Side chains at a nanobody interface with gluconate 5-dehydrogenase

The starting design is a nanobody that meets its target, gluconate 5-dehydrogenase from Myxococcota, mainly through CDR2 and CDR3. The structures and binding effects described here are computed, not measured, and may be mistaken.

Target: MSALDAFRLDGKVALVTGGSRGIGRAIADALRDAGAEVWVTSRTAEGAERAVRGTRLKGATCDVSDAAQVEALFERVGDVDVLVCAAGLSSAGRASEVSPGEMRRMHEIHVLGALACAQRAHASMKARGGGSILLVTSVWGLAGQPGTLPYGAAKAALAHSVKVLALEWARDGVRVNGLAPGFVETAMTAEVGEPVKEKLLSRVPLRRAAEPDEMAGPALLLCSPAGSYVTGHILVADGGERAR

Starting nanobody: QVQLVESGGGLVQTGGSLRLSCAASGRTFSLYAMGWFRQAPGKEREFVSSIDVDEGYTFYANSVKGRFTISRDNAKNTVYLQMNSLKAEDTAVYYCAAGNEGLSGSRFAELWAYWGQGTQVTVSS

Here is the predicted structure of the unmutated complex.
Amino acid sequence: MSALDAFRLDGKVALVTGGSRGIGRAIADALRDAGAEVWVTSRTAEGAERAVRGTRLKGATCDVSDAAQVEALFERVGDVDVLVCAAGLSSAGRASEVSPGEMRRMHEIHVLGALACAQRAHASMKARGGGSILLVTSVWGLAGQPGTLPYGAAKAALAHSVKVLALEWARDGVRVNGLAPGFVETAMTAEVGEPVKEKLLSRVPLRRAAEPDEMAGPALLLCSPAGSYVTGHILVADGGERAR
Amino acid sequence: QVQLVESGGGLVQTGGSLRLSCAASGRTFSLYAMGWFRQAPGKEREFVSSIDVDEGYTFYANSVKGRFTISRDNAKNTVYLQMNSLKAEDTAVYYCAAGNEGLSGSRFAELWAYWGQGTQVTVSS
Repeated sequence: MSALDAFRLDGKVALVTGGSRGIGRAIADALRDAGAEVWVTSRTAEGAERAVRGTRLKGATCDVSDAAQVEALFERVGDVDVLVCAAGLSSAGRASEVSPGEMRRMHEIHVLGALACAQRAHASMKARGGGSILLVTSVWGLAGQPGTLPYGAAKAALAHSVKVLALEWARDGVRVNGLAPGFVETAMTAEVGEPVKEKLLSRVPLRRAAEPDEMAGPALLLCSPAGSYVTGHILVADGGERAR
Repeated sequence: QVQLVESGGGLVQTGGSLRLSCAASGRTFSLYAMGWFRQAPGKEREFVSSIDVDEGYTFYANSVKGRFTISRDNAKNTVYLQMNSLKAEDTAVYYCAAGNEGLSGSRFAELWAYWGQGTQVTVSS
């Protein structure tokens, strides 16, 4: 197998939660371009349909914080060779004003939602002799940032879960890894001149935000046979911010 | 690239109600998290409420929780703020904001990309 062939996913089924837009969509597109049959989720039927219209992606509705919807999702998709957990929500605010409800909500979406999906995928993968799970984390789960307590705490728990799940599931042929993005440009953040944006970019050695599709190569490496000896790893894609 | 126009402000008595509207034009409305902020004279602009894309998760400042309700109508490209049980402390200019998907939990004004010009709400006793 050539090194380039190792990135192919021909005949594989991939599920990308939160894959209807943003980083999740960029990952979904890359897995599809690598030959996988790719399912993406949105929290609404309209969002899922819009995301896949005119594409070769398949859409499903799922709020990952709802256990019954996760059950229904896996019943519809069936066996999964690659799972990417990118569903999520960010928040920002003063730690002194954080409510217990906001902490629970972030944990339910990012940690419990990802775990529910990972458990269902693992059962199928174990029975089929292997698979790959990617949890989209964040640099804010690896280092503290003022204003990010509920989100950062959830992402830190998720990053730790990568390690535990990888160790337990290695004997089942299931690899578990994380991708920790740094500052990623969206259509909304393309505006210039915001003091906060400029300050955040000054701490990034590459001197720019990433585009969403710059997360796709790292994800494809971890999800494909090219990553066959990589498990329990959190790959940081942050333009060098964390290297100092 | 997105224009936001607020309406529905005005003068109301303590205990009364108002409904603010924010009409959006430009890029596809359903791709934005939408929020409301307010600014009283001499104070910083403060978070009031937000709603995620696709009529998803909602967030409220503690000071308005239980009294204010945010909603959105993607067919009309409009976000609403229903304000009940109004208090004198609610007097402010109310601003509509639009932000990145995933920003709906952010209470920091500087993270929101697009803003309306504001509508005055005055609560008199």

Numbering is sequential along each chain, not by an antibody scheme. The binder's D52, D54 and E101 form salt bridges with a group of target arginines: R21, R43 and R50. Its Y57 and F59 rest on target L89, while CDR3 follows the target's S90–G93 loop and reaches M188, E191 and V196. Each variant is compared with the baseline, the best design so far.

1. F59→Y adds a hydroxyl to a CDR2 ring that packs on target L89. The replacement is expected to hurt. No reliable pose emerges, so the cause is uncertain, though a polar group at the ring's tip may be poorly accommodated.

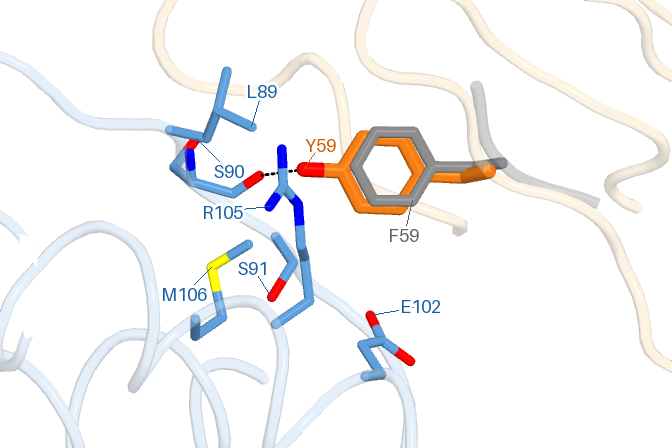
F59→Y near target L89 and S90, with the old side chain gray, the new one orange and target residues blue. These views use one predicted model apiece and draw its polar contacts as dashes; only those that persist from model to model count as bonds in the text.

2. L103→I alters a CDR3 residue that only grazes target S90. Little difference is expected, and the baseline stays. Isoleucine finds no stable contact, and the binder loses V53's packing on target R21 and G105's hydrogen bond to target S90. Moving the side chain's branch seems to offer nothing.

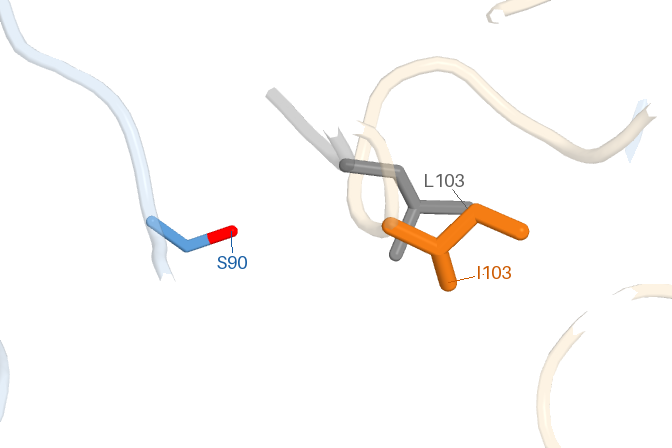
L103→I beside target S90.

3. L103→F/L111→W enlarges two CDR3 leucines, the first brushing target S90 and the second A92 and V196. Together they are expected to help, and both enter the baseline. F103 still hardly meets S90, whereas W111 packs on the target's helical V196 and L200. Covering that hydrophobic surface is a plausible reason, but neither replacement is tested alone.

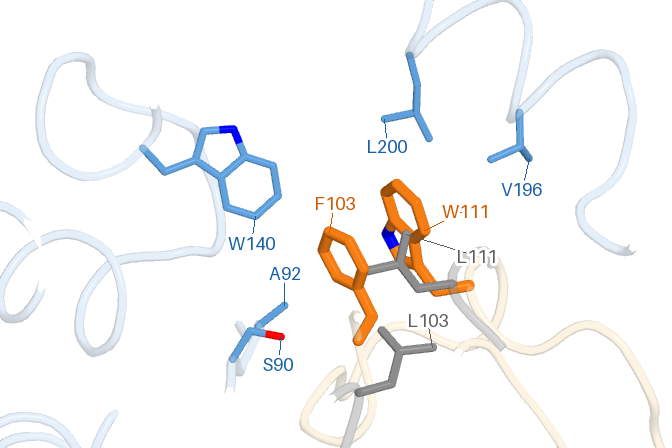
L103→F/L111→W with target S90, A92, W140, V196 and L200.

4. Y114→R replaces a CDR3 tyrosine that, in this baseline, packs on target E191 and hydrogen-bonds to it. Arginine is expected to help and is carried forward. It keeps the packing and forms a salt bridge with E191, although binder D54 loses its bridge to target R21. A positive charge probably suits the glutamate better than a neutral hydroxyl does.

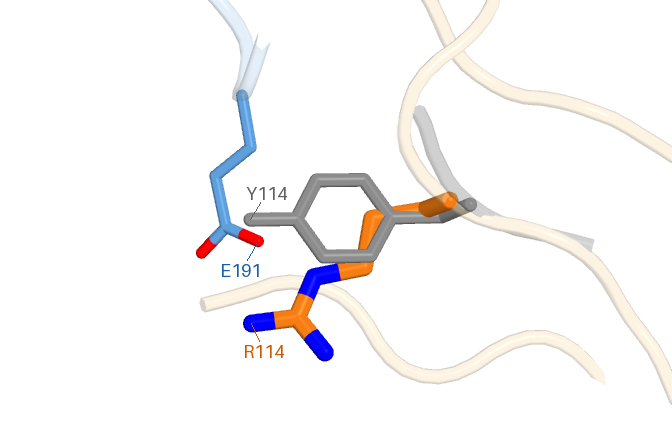
Y114→R next to target E191.

5. Y57→T shrinks a CDR2 residue lying against target R43, L89 and I109. This is expected to hurt badly. The variant has no dependable pose from which to read contacts. Threonine is presumably too short to span the three side chains that the ring covers.

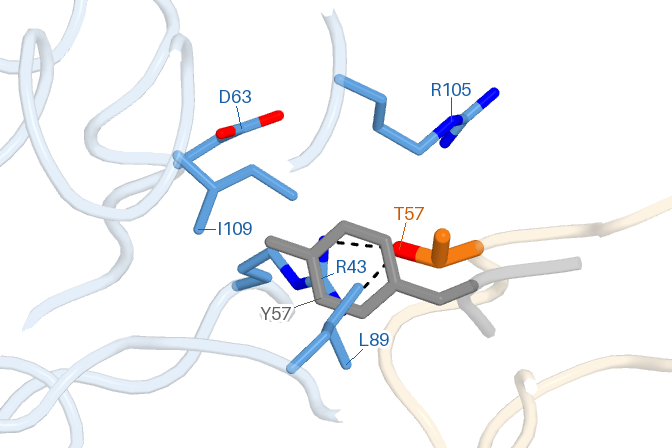
Y57→T among target R43, D63, L89, R105 and I109.

6. Y57→H/S106→Y changes that same tyrosine along with a CDR3 serine lightly touching target S91 and A92. The pair is expected to hurt. H57 retains R43 and L89 and gains packing and a hydrogen bond with target R105, but loses I109. Y106 packs along target S90–A92 and hydrogen-bonds to S90. Meanwhile binder D54 and E55 lose their hold on target R50 and R43, respectively. A smaller, more polar ring may weaken CDR2's seating, though either replacement could be responsible.

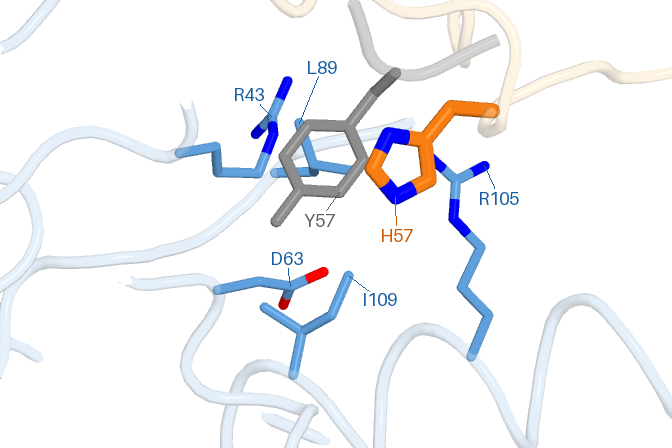
The Y57→H replacement with target R43, D63, L89, R105 and I109.

7. A113→G removes a CDR3 methyl group that packs on target V192. The trim is expected to help, so it joins the baseline. Glycine only skims target V192, G193 and P195, but binder R114 now packs on V192 and hydrogen-bonds to the backbone of E191, and F103 reaches target E194. Less bulk or more backbone freedom may let the neighbors settle.

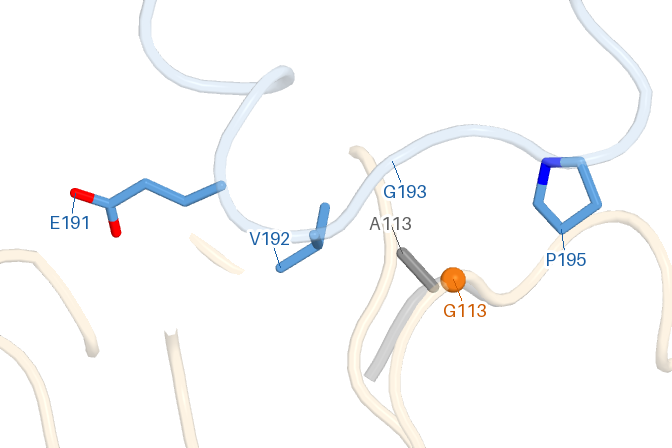
A113→G beside target E191, V192, G193 and P195.

8. G105→L puts a side chain on a CDR3 glycine that shares a backbone hydrogen bond with target A92. It is expected to hurt severely. Leucine packs on target L89, but the A92 bond disappears and the binder shifts, with Y32 leaving target E191 and V192 and F103 leaving E194. So close an approach between backbones probably leaves little room for a side chain.

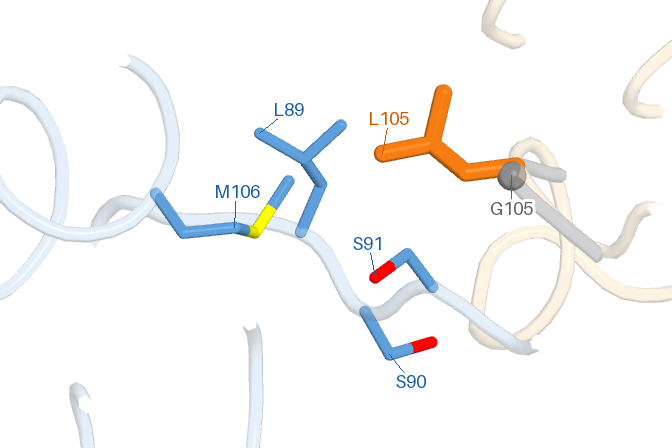
G105→L near target L89, S90, S91 and M106.

9. S106→A takes the hydroxyl from a serine in marginal contact with target A92. The expected effect is neutral, and serine is retained. Alanine just brushes target S91 and A92, while small gains and losses occur elsewhere in CDR3. The hydroxyl apparently contributes little.

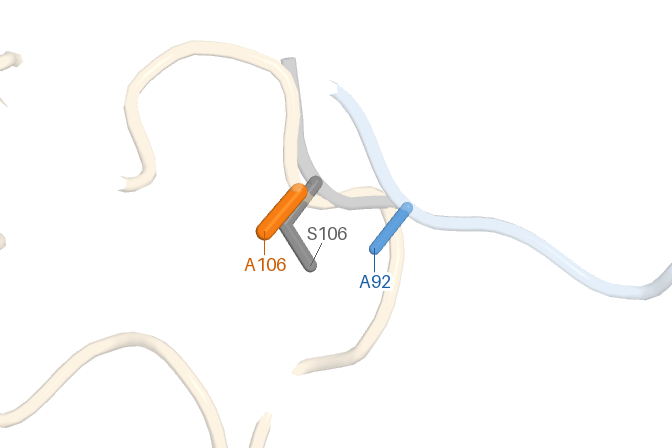
S106→A beside target A92.

10. Y57→W offers a larger ring to target R43, L89 and I109, the tyrosine's packing partners. It is expected neither to help nor to hurt, so tyrosine stays. Tryptophan packs on the same three residues. Read alongside threonine and histidine, this suggests that a broad aromatic face matters here and the tyrosine hydroxyl is dispensable.

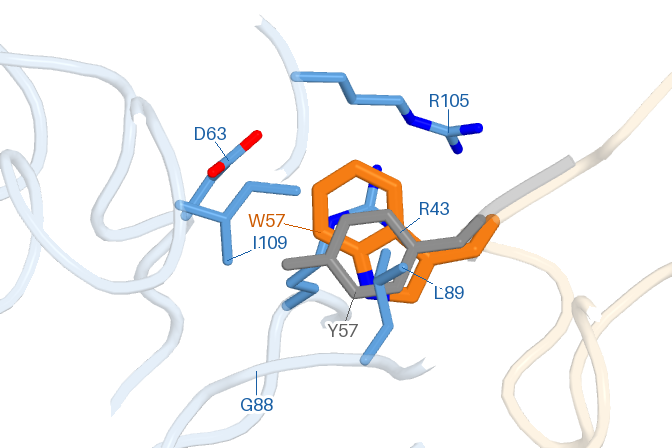
Y57→W amid target R43, D63, L89, R105 and I109.

11. F108→W enlarges a CDR3 ring seated on target A92, G93, R94 and G147. The change is expected to hurt. Tryptophan keeps the last three but loses A92. Binder S106 picks up contacts with A92, yet G105 loses its backbone bond there and R107 stops packing on target G93. The larger ring likely disturbs the fit between the loops.

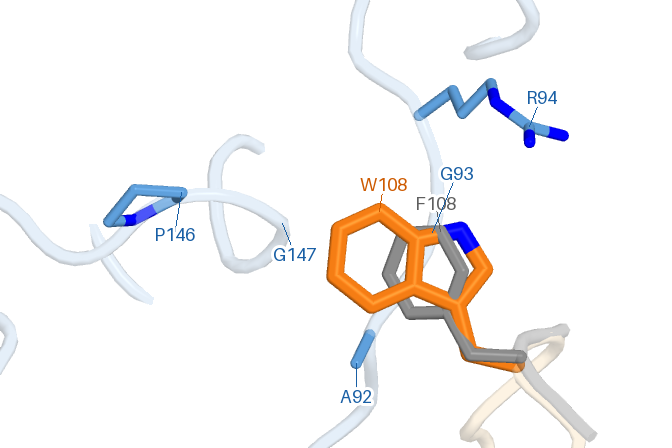
F108→W against target A92, G93, R94, P146 and G147.

12. R107→K/F108→Y changes that phenylalanine and the adjacent arginine, which bonds to target A92 through its backbone, packs on G93 and forms a salt bridge with E102. This combination is expected to hurt. Lysine keeps the bond and bridge but loses G93. Tyrosine preserves the ring's packing and adds hydrogen bonds to the backbone of target G93 and R94. The lost packing may matter, but the contacts give no clear explanation, and the two effects cannot be separated.

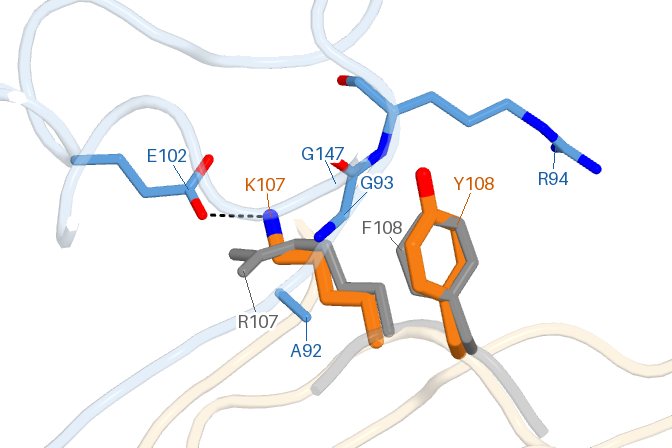
R107→K/F108→Y with target A92, G93, R94, E102 and G147.

13. F59→W revisits the CDR2 phenylalanine on target L89. Tryptophan is expected to help and becomes part of the baseline. It keeps L89 and hydrogen-bonds to the backbone of target S90. Binder G105 also gains a bond to S90, and F103 packs on target V196. The indole NH probably sits where it can reach a backbone carbonyl, which tyrosine's hydroxyl may be unable to do.

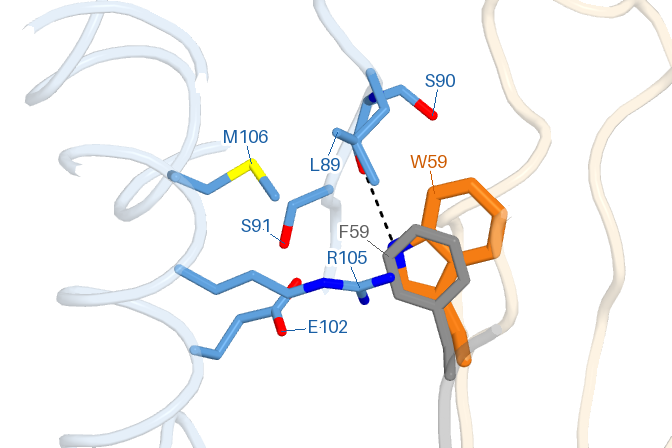
F59→W near target L89, S90, S91, E102, R105 and M106.

14. G105→N places a polar side chain on the glycine, now hydrogen-bonded to target S90 and A92. It is expected to hurt greatly. Asparagine keeps the A92 bond, packs on target S91 and hydrogen-bonds to E102. Despite further gains elsewhere, both this position and binder W59 lose their bonds to S90, and F103 loses target V196. As with leucine, glycine's small size or flexibility seems worth more than added contacts.

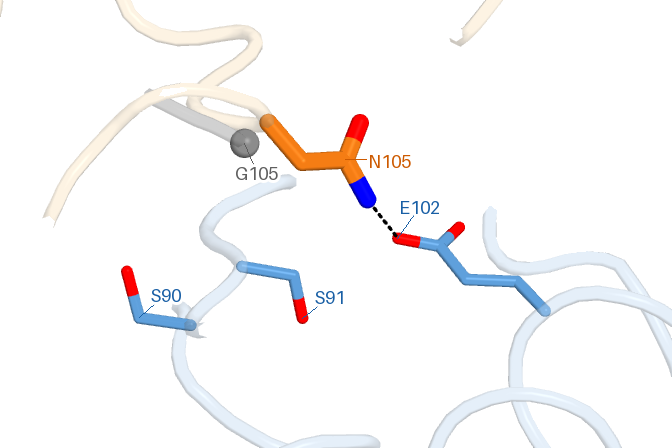
G105→N beside target S90, S91 and E102.

15. D54→G removes the CDR2 carboxylate that forms a salt bridge with target R50. This is expected to hurt a great deal. Glycine holds no lasting contact and the pose moves. New contacts appear, but binder V53 leaves target R21, W59 loses its S90 bond and F103 leaves target F183. The salt bridge likely anchors CDR2, though added flexibility could also contribute.

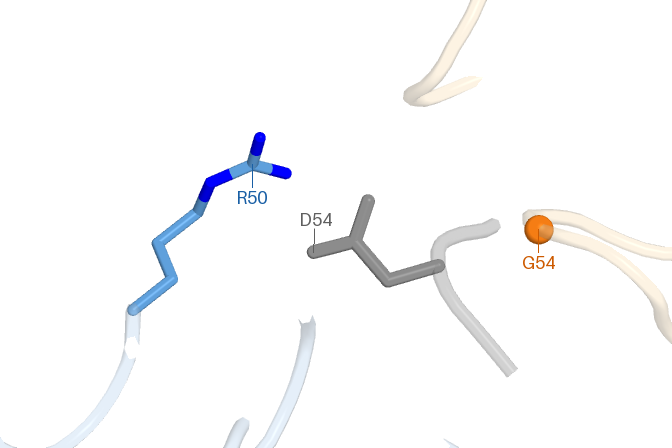
D54→G next to target R50.

The best design overall is variant 13, carrying F59→W/L103→F/L111→W/A113→G/Y114→R. It is predicted to bind far better than the start, and its interface is modelled with confidence.

Final nanobody: QVQLVESGGGLVQTGGSLRLSCAASGRTFSLYAMGWFRQAPGKEREFVSSIDVDEGYTWYANSVKGRFTISRDNAKNTVYLQMNSLKAEDTAVYYCAAGNEGFSGSRFAEWWGRWGQGTQVTVSS

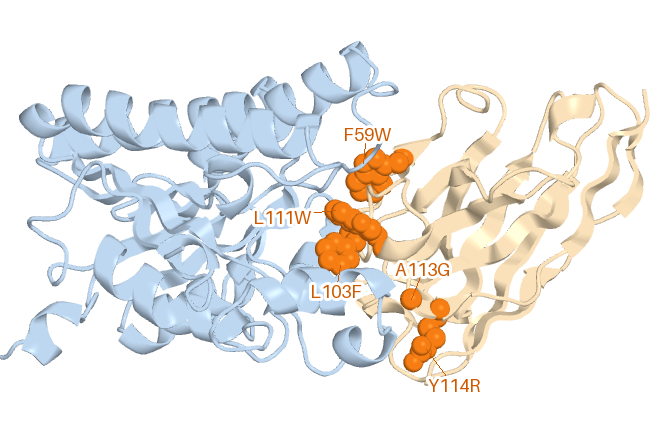
The final complex, with the target pale blue, the binder pale orange and side chains that differ from the start as orange spheres.

Against this target, the predictions favor acidic binder residues facing the arginines, especially D54 opposite R50, with D52 and E101 meeting R21. Around target L89 they favor broad aromatics: tyrosine or tryptophan at binder position 57, and tryptophan at 59. Along the target's S90–R94 loop, they favor glycine at 105 for backbone hydrogen bonding and retaining R107 and F108.

The target's hydrophobic W140, F183, V196 and L200 suit binder F103 and W111, favored as a pair. Near target E191 and V192, the preference is for glycine at binder position 113 and arginine at 114, although the final model shows that arginine bonding to E191's backbone instead of forming a salt bridge.

The predictions argue against a small residue at 57, tyrosine at 59, tryptophan at 108, leucine or asparagine at 105, and removing the acid at 54. A new contact is a poor bargain when it displaces those that hold the loops in place.